Substitutions in a minibinder against a Caulobacter DUF3768 protein

This site poses a problem of mixed chemistry. Strands and loops of the target, a DUF3768 domain-containing protein from Caulobacter, present aromatic and aliphatic side chains among several acids and lysines. A binder must cover the greasy patches without stranding the charges beside them. The starting design, a 78-residue minibinder, approaches mainly with its first three strands. Every structure and binding outcome here is a computational prediction, and none comes from an assay.

Target sequence: MTTIDASPVRELNDRFRMEVDHTLGRWVITSALNAKGPLFVQRACRAVQTFTAFGPENDPFGEHDCATLTLDNEAIIWKIDTYLDAEMKYAADHPEDPKRSYRVMTVMLSSDY

Starting binder: MRVRVRVRRLGGLVILTLYVNPDESDPRPWLIFDAFINEDDYDRYPAIAVAIRIDDREHVVILRRIPRNSDEFEAEIR

Predicted starting complex, target first:
Amino acid sequence: MTTIDASPVRELNDRFRMEVDHTLGRWVITSALNAKGPLFVQRACRAVQTFTAFGPENDPFGEHDCATLTLDNEAIIWKIDTYLDAEMKYAADHPEDPKRSYRVMTVMLSSDY
Amino acid sequence: MRVRVRVRRLGGLVILTLYVNPDESDPRPWLIFDAFINEDDYDRYPAIAVAIRIDDREHVVILRRIPRNSDEFEAEIR
Repeated sequence: MTTIDASPVRELNDRFRMEVDHTLGRWVITSALNAKGPLFVQRACRAVQTFTAFGPENDPFGEHDCATLTLDNEAIIWKIDTYLDAEMKYAADHPEDPKRSYRVMTVMLSSDY
Repeated sequence: MRVRVRVRRLGGLVILTLYVNPDESDPRPWLIFDAFINEDDYDRYPAIAVAIRIDDREHVVILRRIPRNSDEFEAEIR
């Protein structure tokens, strides 16, 4: 296995998260989050887009691929999984290449786990 | 079968992402499984069991800390 520099992966993850770039993959929300209503969902997704509080403890690999945040005293968890393609079965073997990877952002409530 | 694990600590929550290659003769296909565990429980136990399902068969991945009190693991699949 070849060591991959985290910077290209981080840049794609940031673009996917911050710009909601559908060419890189798709966003999904859990049924529990959806049940909070469309305004709460919109605010949650916006908070994910603007999240910046990465550090060595919560982002040890430097990929900017998951974190938690608080909205209205509710813990929200978001995570990007990078797959080989849209079937979402296998991990990407080249997550640094947008033509050979498919990203899925999952936004969920703490009650989902 | 080969297993790799990545650990994320998110302030009271730990996410374990398991990458599983079900067929060592084909190095390309790695399945992804997530397990969520309370950080206190994660830190308490020297070994963590994660149930996964591959092609309608259940497996248990046993992650044993090496060295103790670390986020590094030796993995065994049953």

Each step makes substitutions in the parent, the best binder so far, and is judged against it.

1. L10V lowers predicted affinity. In the parent, binder L10 on strand 1 rests against target N58, C66, A67 and T68. The variant cannot be placed reliably, so its contacts are unknown, but the shorter, beta-branched valine may fill this patch less well. The parent stays.

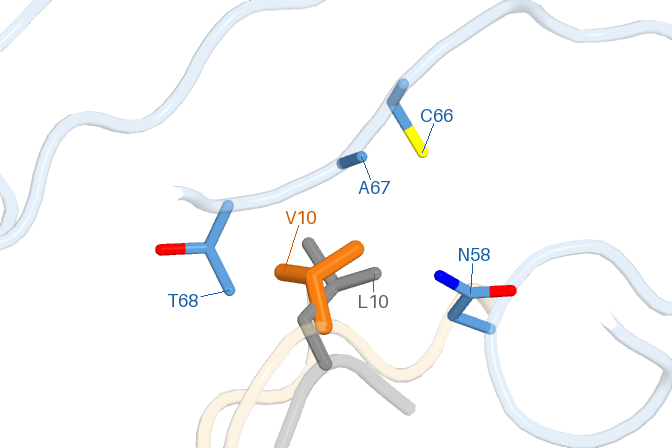
L10V beside target N58, C66, A67 and T68, with the old side chain in gray, the new one in orange and target residues in blue. Dashes in these pictures mark polar contacts in a single prediction; the text counts only contacts that most of the models share.

2. E74D is expected to enhance affinity. Neither acid at this strand 6 position makes lasting contact with the target. Elsewhere, binder T17 gains a hydrogen bond to target K79, though any link to the substitution is indirect. E74D is carried forward.

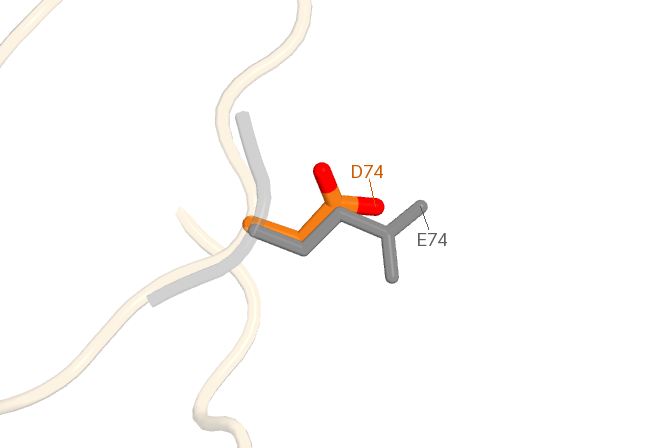
E74D, with no target residue near enough to be drawn.

3. R6A/E72D gives a much poorer predicted binder. Binder R6 on strand 1 lies against target F61 and forms a salt bridge with target E63, while binder E72 on strand 6 has no consistent partner. The variant yields no trustworthy pose. Alanine offers neither arginine's reach nor its charge, making R6A the likelier cause, although this step cannot separate the two. Both are dropped.

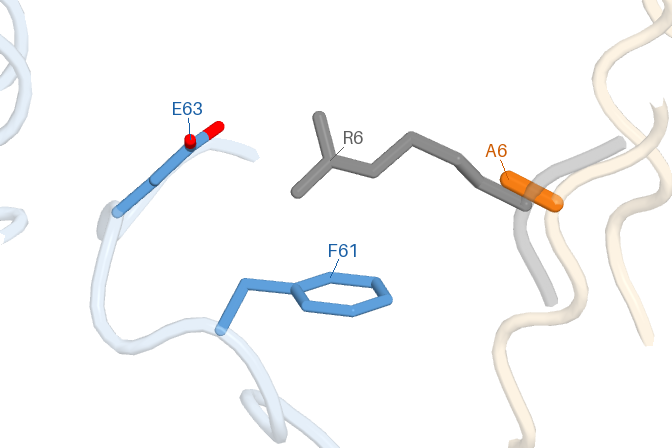
R6A with target F61 and E63.

4. Y19H/E72D leaves predicted affinity about level. On binder strand 2, Y19 contacts target A91, which histidine only grazes. Binder position 72 stays clear of the target with either acid. That E72D is tolerated here points further to R6A as the trouble in step 3. The parent is retained.

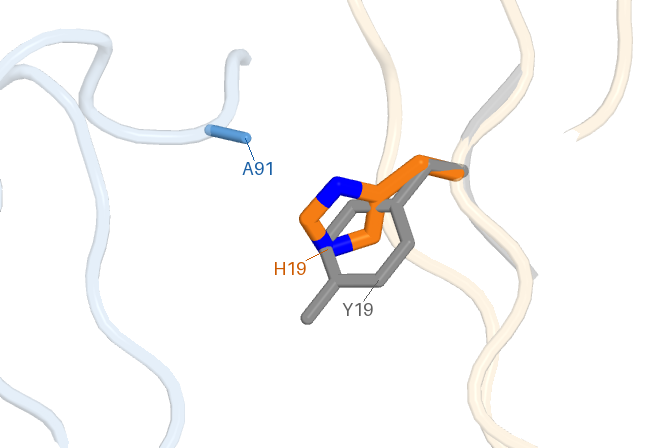
Y19H near target A91.

5. Y19E/L31Q performs much like the parent in silico. Glutamate at binder position 19 also keeps only a faint touch on target A91. On strand 3, binder L31 leans on target K89 and Y90, whereas glutamine keeps Y90 alone; binder D55 meanwhile forms a salt bridge with K89. This edge seems to accept polar residues, perhaps helped by the new ion pair. Neither substitution is kept.

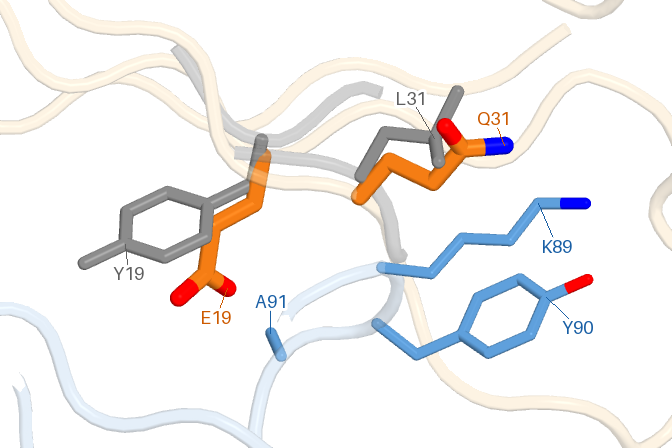
L31Q and Y19E with target K89, Y90 and A91.

6. I15L/D71V raises predicted affinity. On strand 2, binder I15 touches target C66 and K79, and leucine keeps only C66. Binder D71, in a loop, has no regular partner, but valine there settles against target P60 and F61, a nonpolar surface that plausibly suits it better than a carboxylate. Binder R9 also comes to lie against target E57 and makes backbone-to-backbone hydrogen bonds with E57 and N58. Binder L10 loses target A67, and the bond from binder T17 to target K79 disappears. The credit cannot be divided, and both substitutions enter the parent.

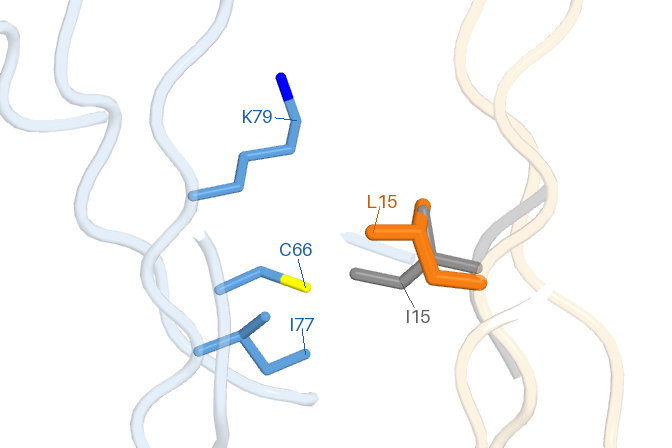
I15L with target C66, I77 and K79.

7. R8Q sharply reduces predicted affinity. Binder R8 on strand 1 stretches over target P60, F61 and C66 and pairs with the charge of target D65. Glutamine keeps P60 and makes hydrogen bonds to D65 and the backbone of target N58, but leaves F61 and C66. Binder V71 also comes away from target P60 and F61, and binder E72 from F61. The loss may reflect this wider uncovering of the target loop more than the missing charge itself. The parent keeps R8.

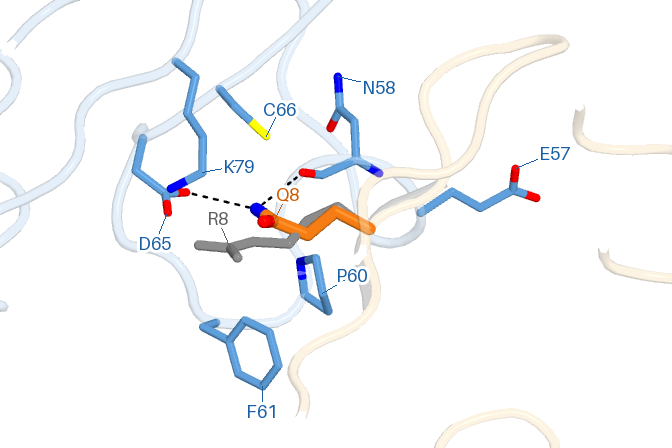
R8Q among target N58, P60, F61, D65 and C66.

8. L10I underperforms in silico. In this parent, binder L10 contacts target N58 and T68, with a backbone hydrogen bond to T68. Isoleucine adds target A67 but lacks that bond. Binder R9 loses its backbone bond to target N58, and binder V71 leaves target P60 and F61. Together with step 1, this suggests that beta branching fits poorly here, even at leucine's size. The substitution is discarded.

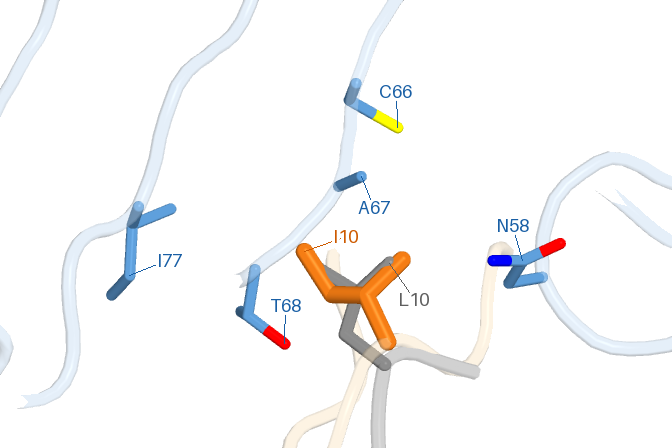
L10I against target N58, C66, A67 and T68.

9. Y19F/D34K is a poorer predicted binder. Phenylalanine preserves the contact of binder position 19 with target A91. On strand 3, binder D34 rests against target K79 and forms a salt bridge with it, while sitting near the like charge of target D81. Lysine switches partners and pairs with D81. Binder R8 gains polar contacts, but binder R9 loses its hold on target E57 and N58. Given the tolerance already seen at position 19, D34K is the stronger suspect, possibly because it brings a positive charge near K79. Neither is adopted.

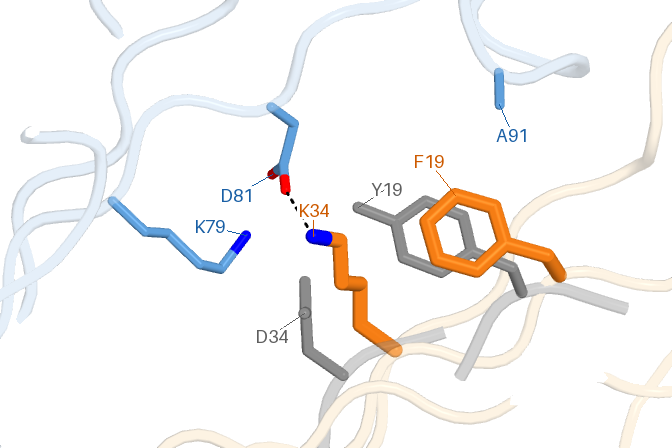
D34K and Y19F with target K79, D81 and A91.

10. D34S/V71R brings no clear change in predicted affinity. Serine at binder position 34 trades the salt bridge for a hydrogen bond to target K79 and removes the like charge near target D81, effects that may cancel. Arginine at binder position 71 covers target P60 and F61 as valine does, presumably with its aliphatic stem. The parent stands.

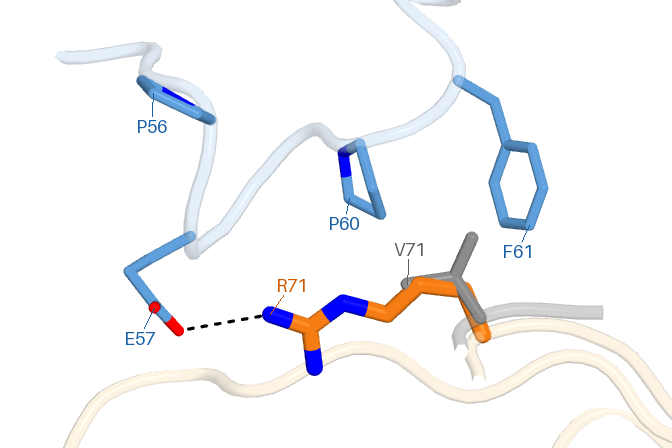
V71R next to target P56, E57, P60 and F61.

11. R6L is expected to reduce affinity greatly. Leucine still touches target F61 but cannot form the salt bridge to target E63, and binder R9 loses its backbone bond to target N58. New contacts from binder F36 to target K79 and from binder D55 to target K89 do not compensate. This single substitution, read with step 3, suggests that position 6 needs its charge as well as nonpolar contact. R6 stays.

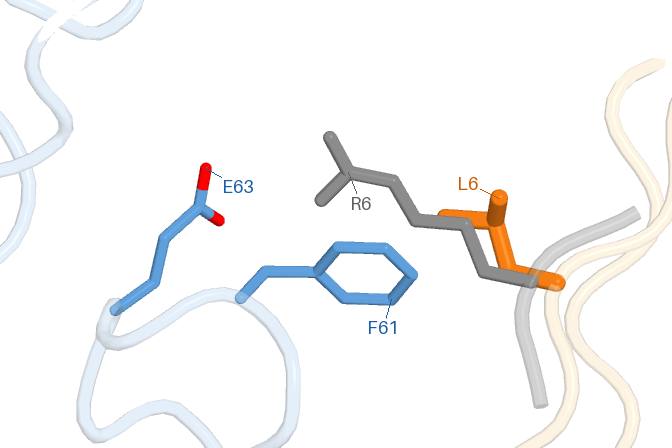
R6L with target F61 and E63.

12. With L13H, predicted affinity falls. Binder L13 on strand 2 sits against target Y113, whereas histidine makes a hydrogen bond to target S110 instead. Binder L10 and F36 gain contacts, but the backbone bond from binder R9 to target N58 goes, as does the cover that binder V71 gives target P60 and F61. A polar ring seems a poor exchange for an aliphatic side chain here. The parent is unchanged.

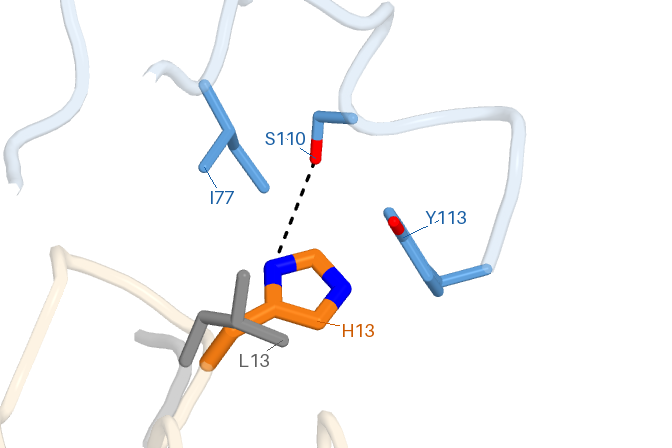
L13H near target I77, S110 and Y113.

13. L13V is on a par with the parent in silico. Valine maintains the contact with target Y113, although binder L10 loses its side-chain contact with target T68. Position 13 appears to depend more on nonpolar character than on exact size. Leucine remains.

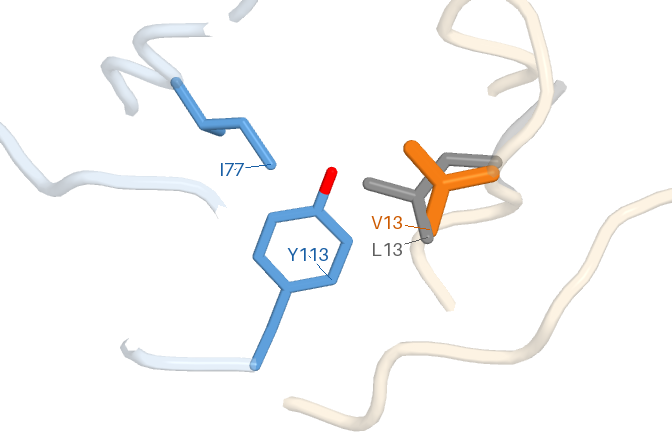
L13V near target I77 and Y113.

14. D34K/E72A underperforms by a wide margin in silico. Lysine at binder position 34 again abandons target K79 for D81, and binder R9 again lets go of target E57 and N58. Binder E72 touches target F61 in this parent, and alanine does not. The repeated pattern implicates D34K, and the lost F61 contact may deepen the fall, but neither substitution is tested alone. Both are set aside.

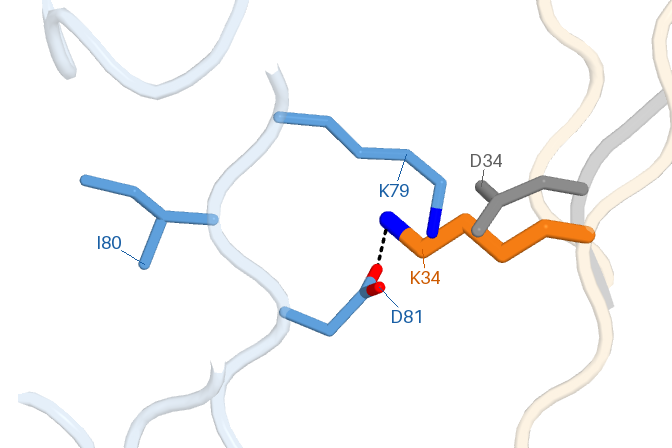
D34K with target K79, I80 and D81.

15. E39R/I48T outperforms the parent in silico. Binder E39 on helix 1 sits near the like charge of target E57, and arginine turns that repulsion into a salt bridge. Binder position 48, on strand 4, stays off the target as either residue. Binder L10 picks up target C66 and A67 and binder F36 reaches target K79, while the backbone bonds from binder R9 to target N58 and from L10 to target T68 are lost. The charge reversal is the natural explanation, though I48T could contribute through the binder's fold. Both are carried forward.

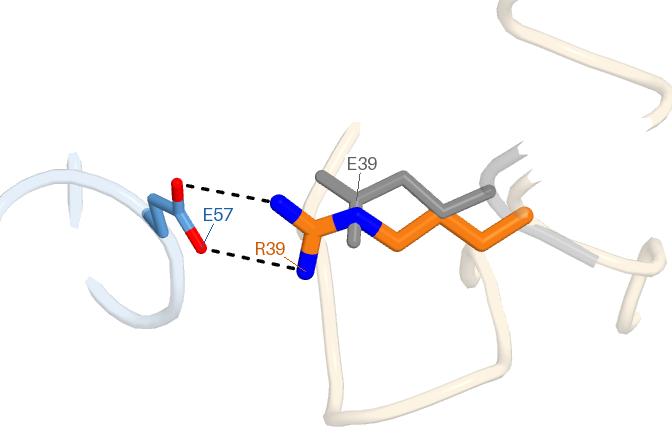
E39R with target E57.

16. R8Q, now on the new parent, holds predicted affinity roughly steady. Glutamine keeps arginine's contacts with target N58, P60, F61 and C66, and replaces the salt bridge to target D65 with hydrogen bonds to D65 and the N58 backbone. Unlike in step 7, the loop stays covered, which suggests that coverage matters more than charge here. The new pairing of binder R39 with target E57 may steady the region. The parent keeps its arginine.

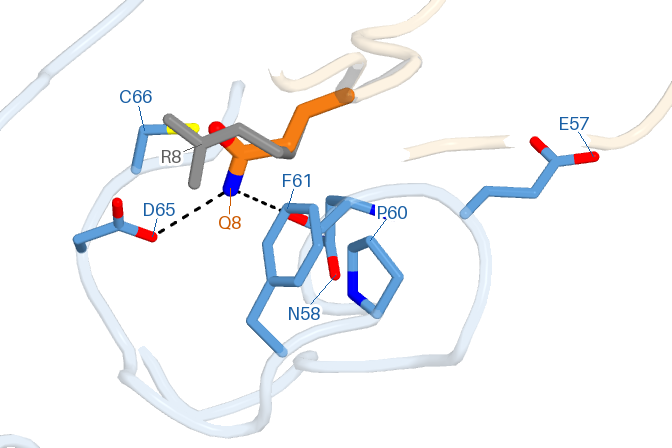
R8Q among target E57, N58, P60, F61, D65 and C66.

17. R8K/L10R makes a far poorer predicted binder. Lysine at binder position 8 retains the salt bridge to target D65 and the contacts with target P60 and F61, but loses target N58 and C66. Arginine at binder position 10 keeps target N58 and T68 but gives up C66 and target A67. Both withdraw from C66, so lost nonpolar contact is a plausible cause, with the share of each unknown. Neither is kept.

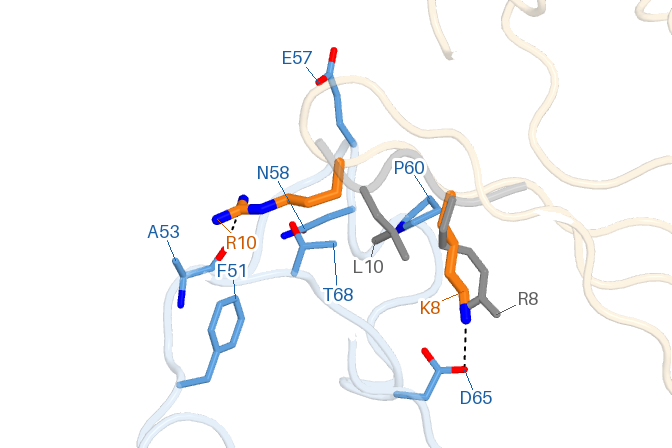
R8K and L10R with target E57, N58, P60, D65 and T68.

The best design is the one from step 15, carrying I15L/E39R/I48T/D71V/E74D. It is a far better predicted binder than the start, and its interface is modelled with confidence.

Final binder: MRVRVRVRRLGGLVLLTLYVNPDESDPRPWLIFDAFINRDDYDRYPATAVAIRIDDREHVVILRRIPRNSVEFDAEIR

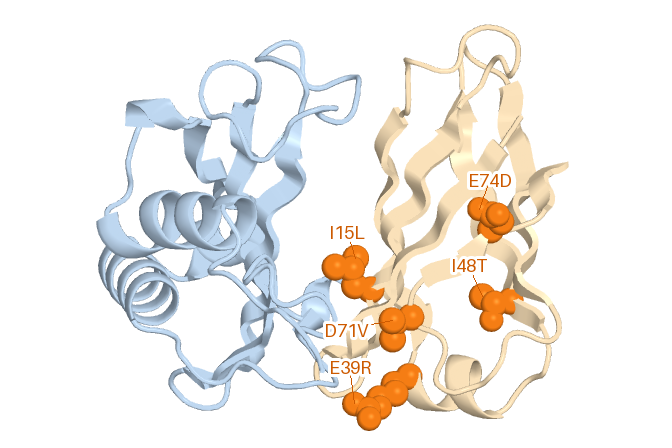
The final complex, with the target in pale blue, the binder in pale orange and side chains that differ from the start as orange spheres.

The predictions favor a binder whose first strand follows the target's acidic loop closely. They favor arginine at binder position 6, spanning target F61 and E63, and leucine at 10, against target N58, C66, A67 and T68. Position 8 does best with a long polar side chain that covers target P60, F61 and C66 while reaching D65; arginine does so in both parents examined, glutamine in only one. The backbone of binder R9 pairs with target E57. Arginine at 39 opposite that same acid, and valine at 71 over target P60 and F61, belong to improved designs, each alongside a second substitution.

Across the rest of the site, the models prefer an aliphatic residue at binder position 13 and a small acidic or hydroxyl side chain at 34, facing target K79. Binder W30 bonds to the backbone of target A91, binder I32 meets target Y83 and A91, and binder F36 covers target I77, K79, M108 and Y113, though none of these is varied. Binder positions 19 and 31 appear permissive. The computed outcomes argue against a nonpolar residue at 6, beta branching at 10, histidine at 13, lysine at 34, and changes that pull the binder away from target F61 and C66.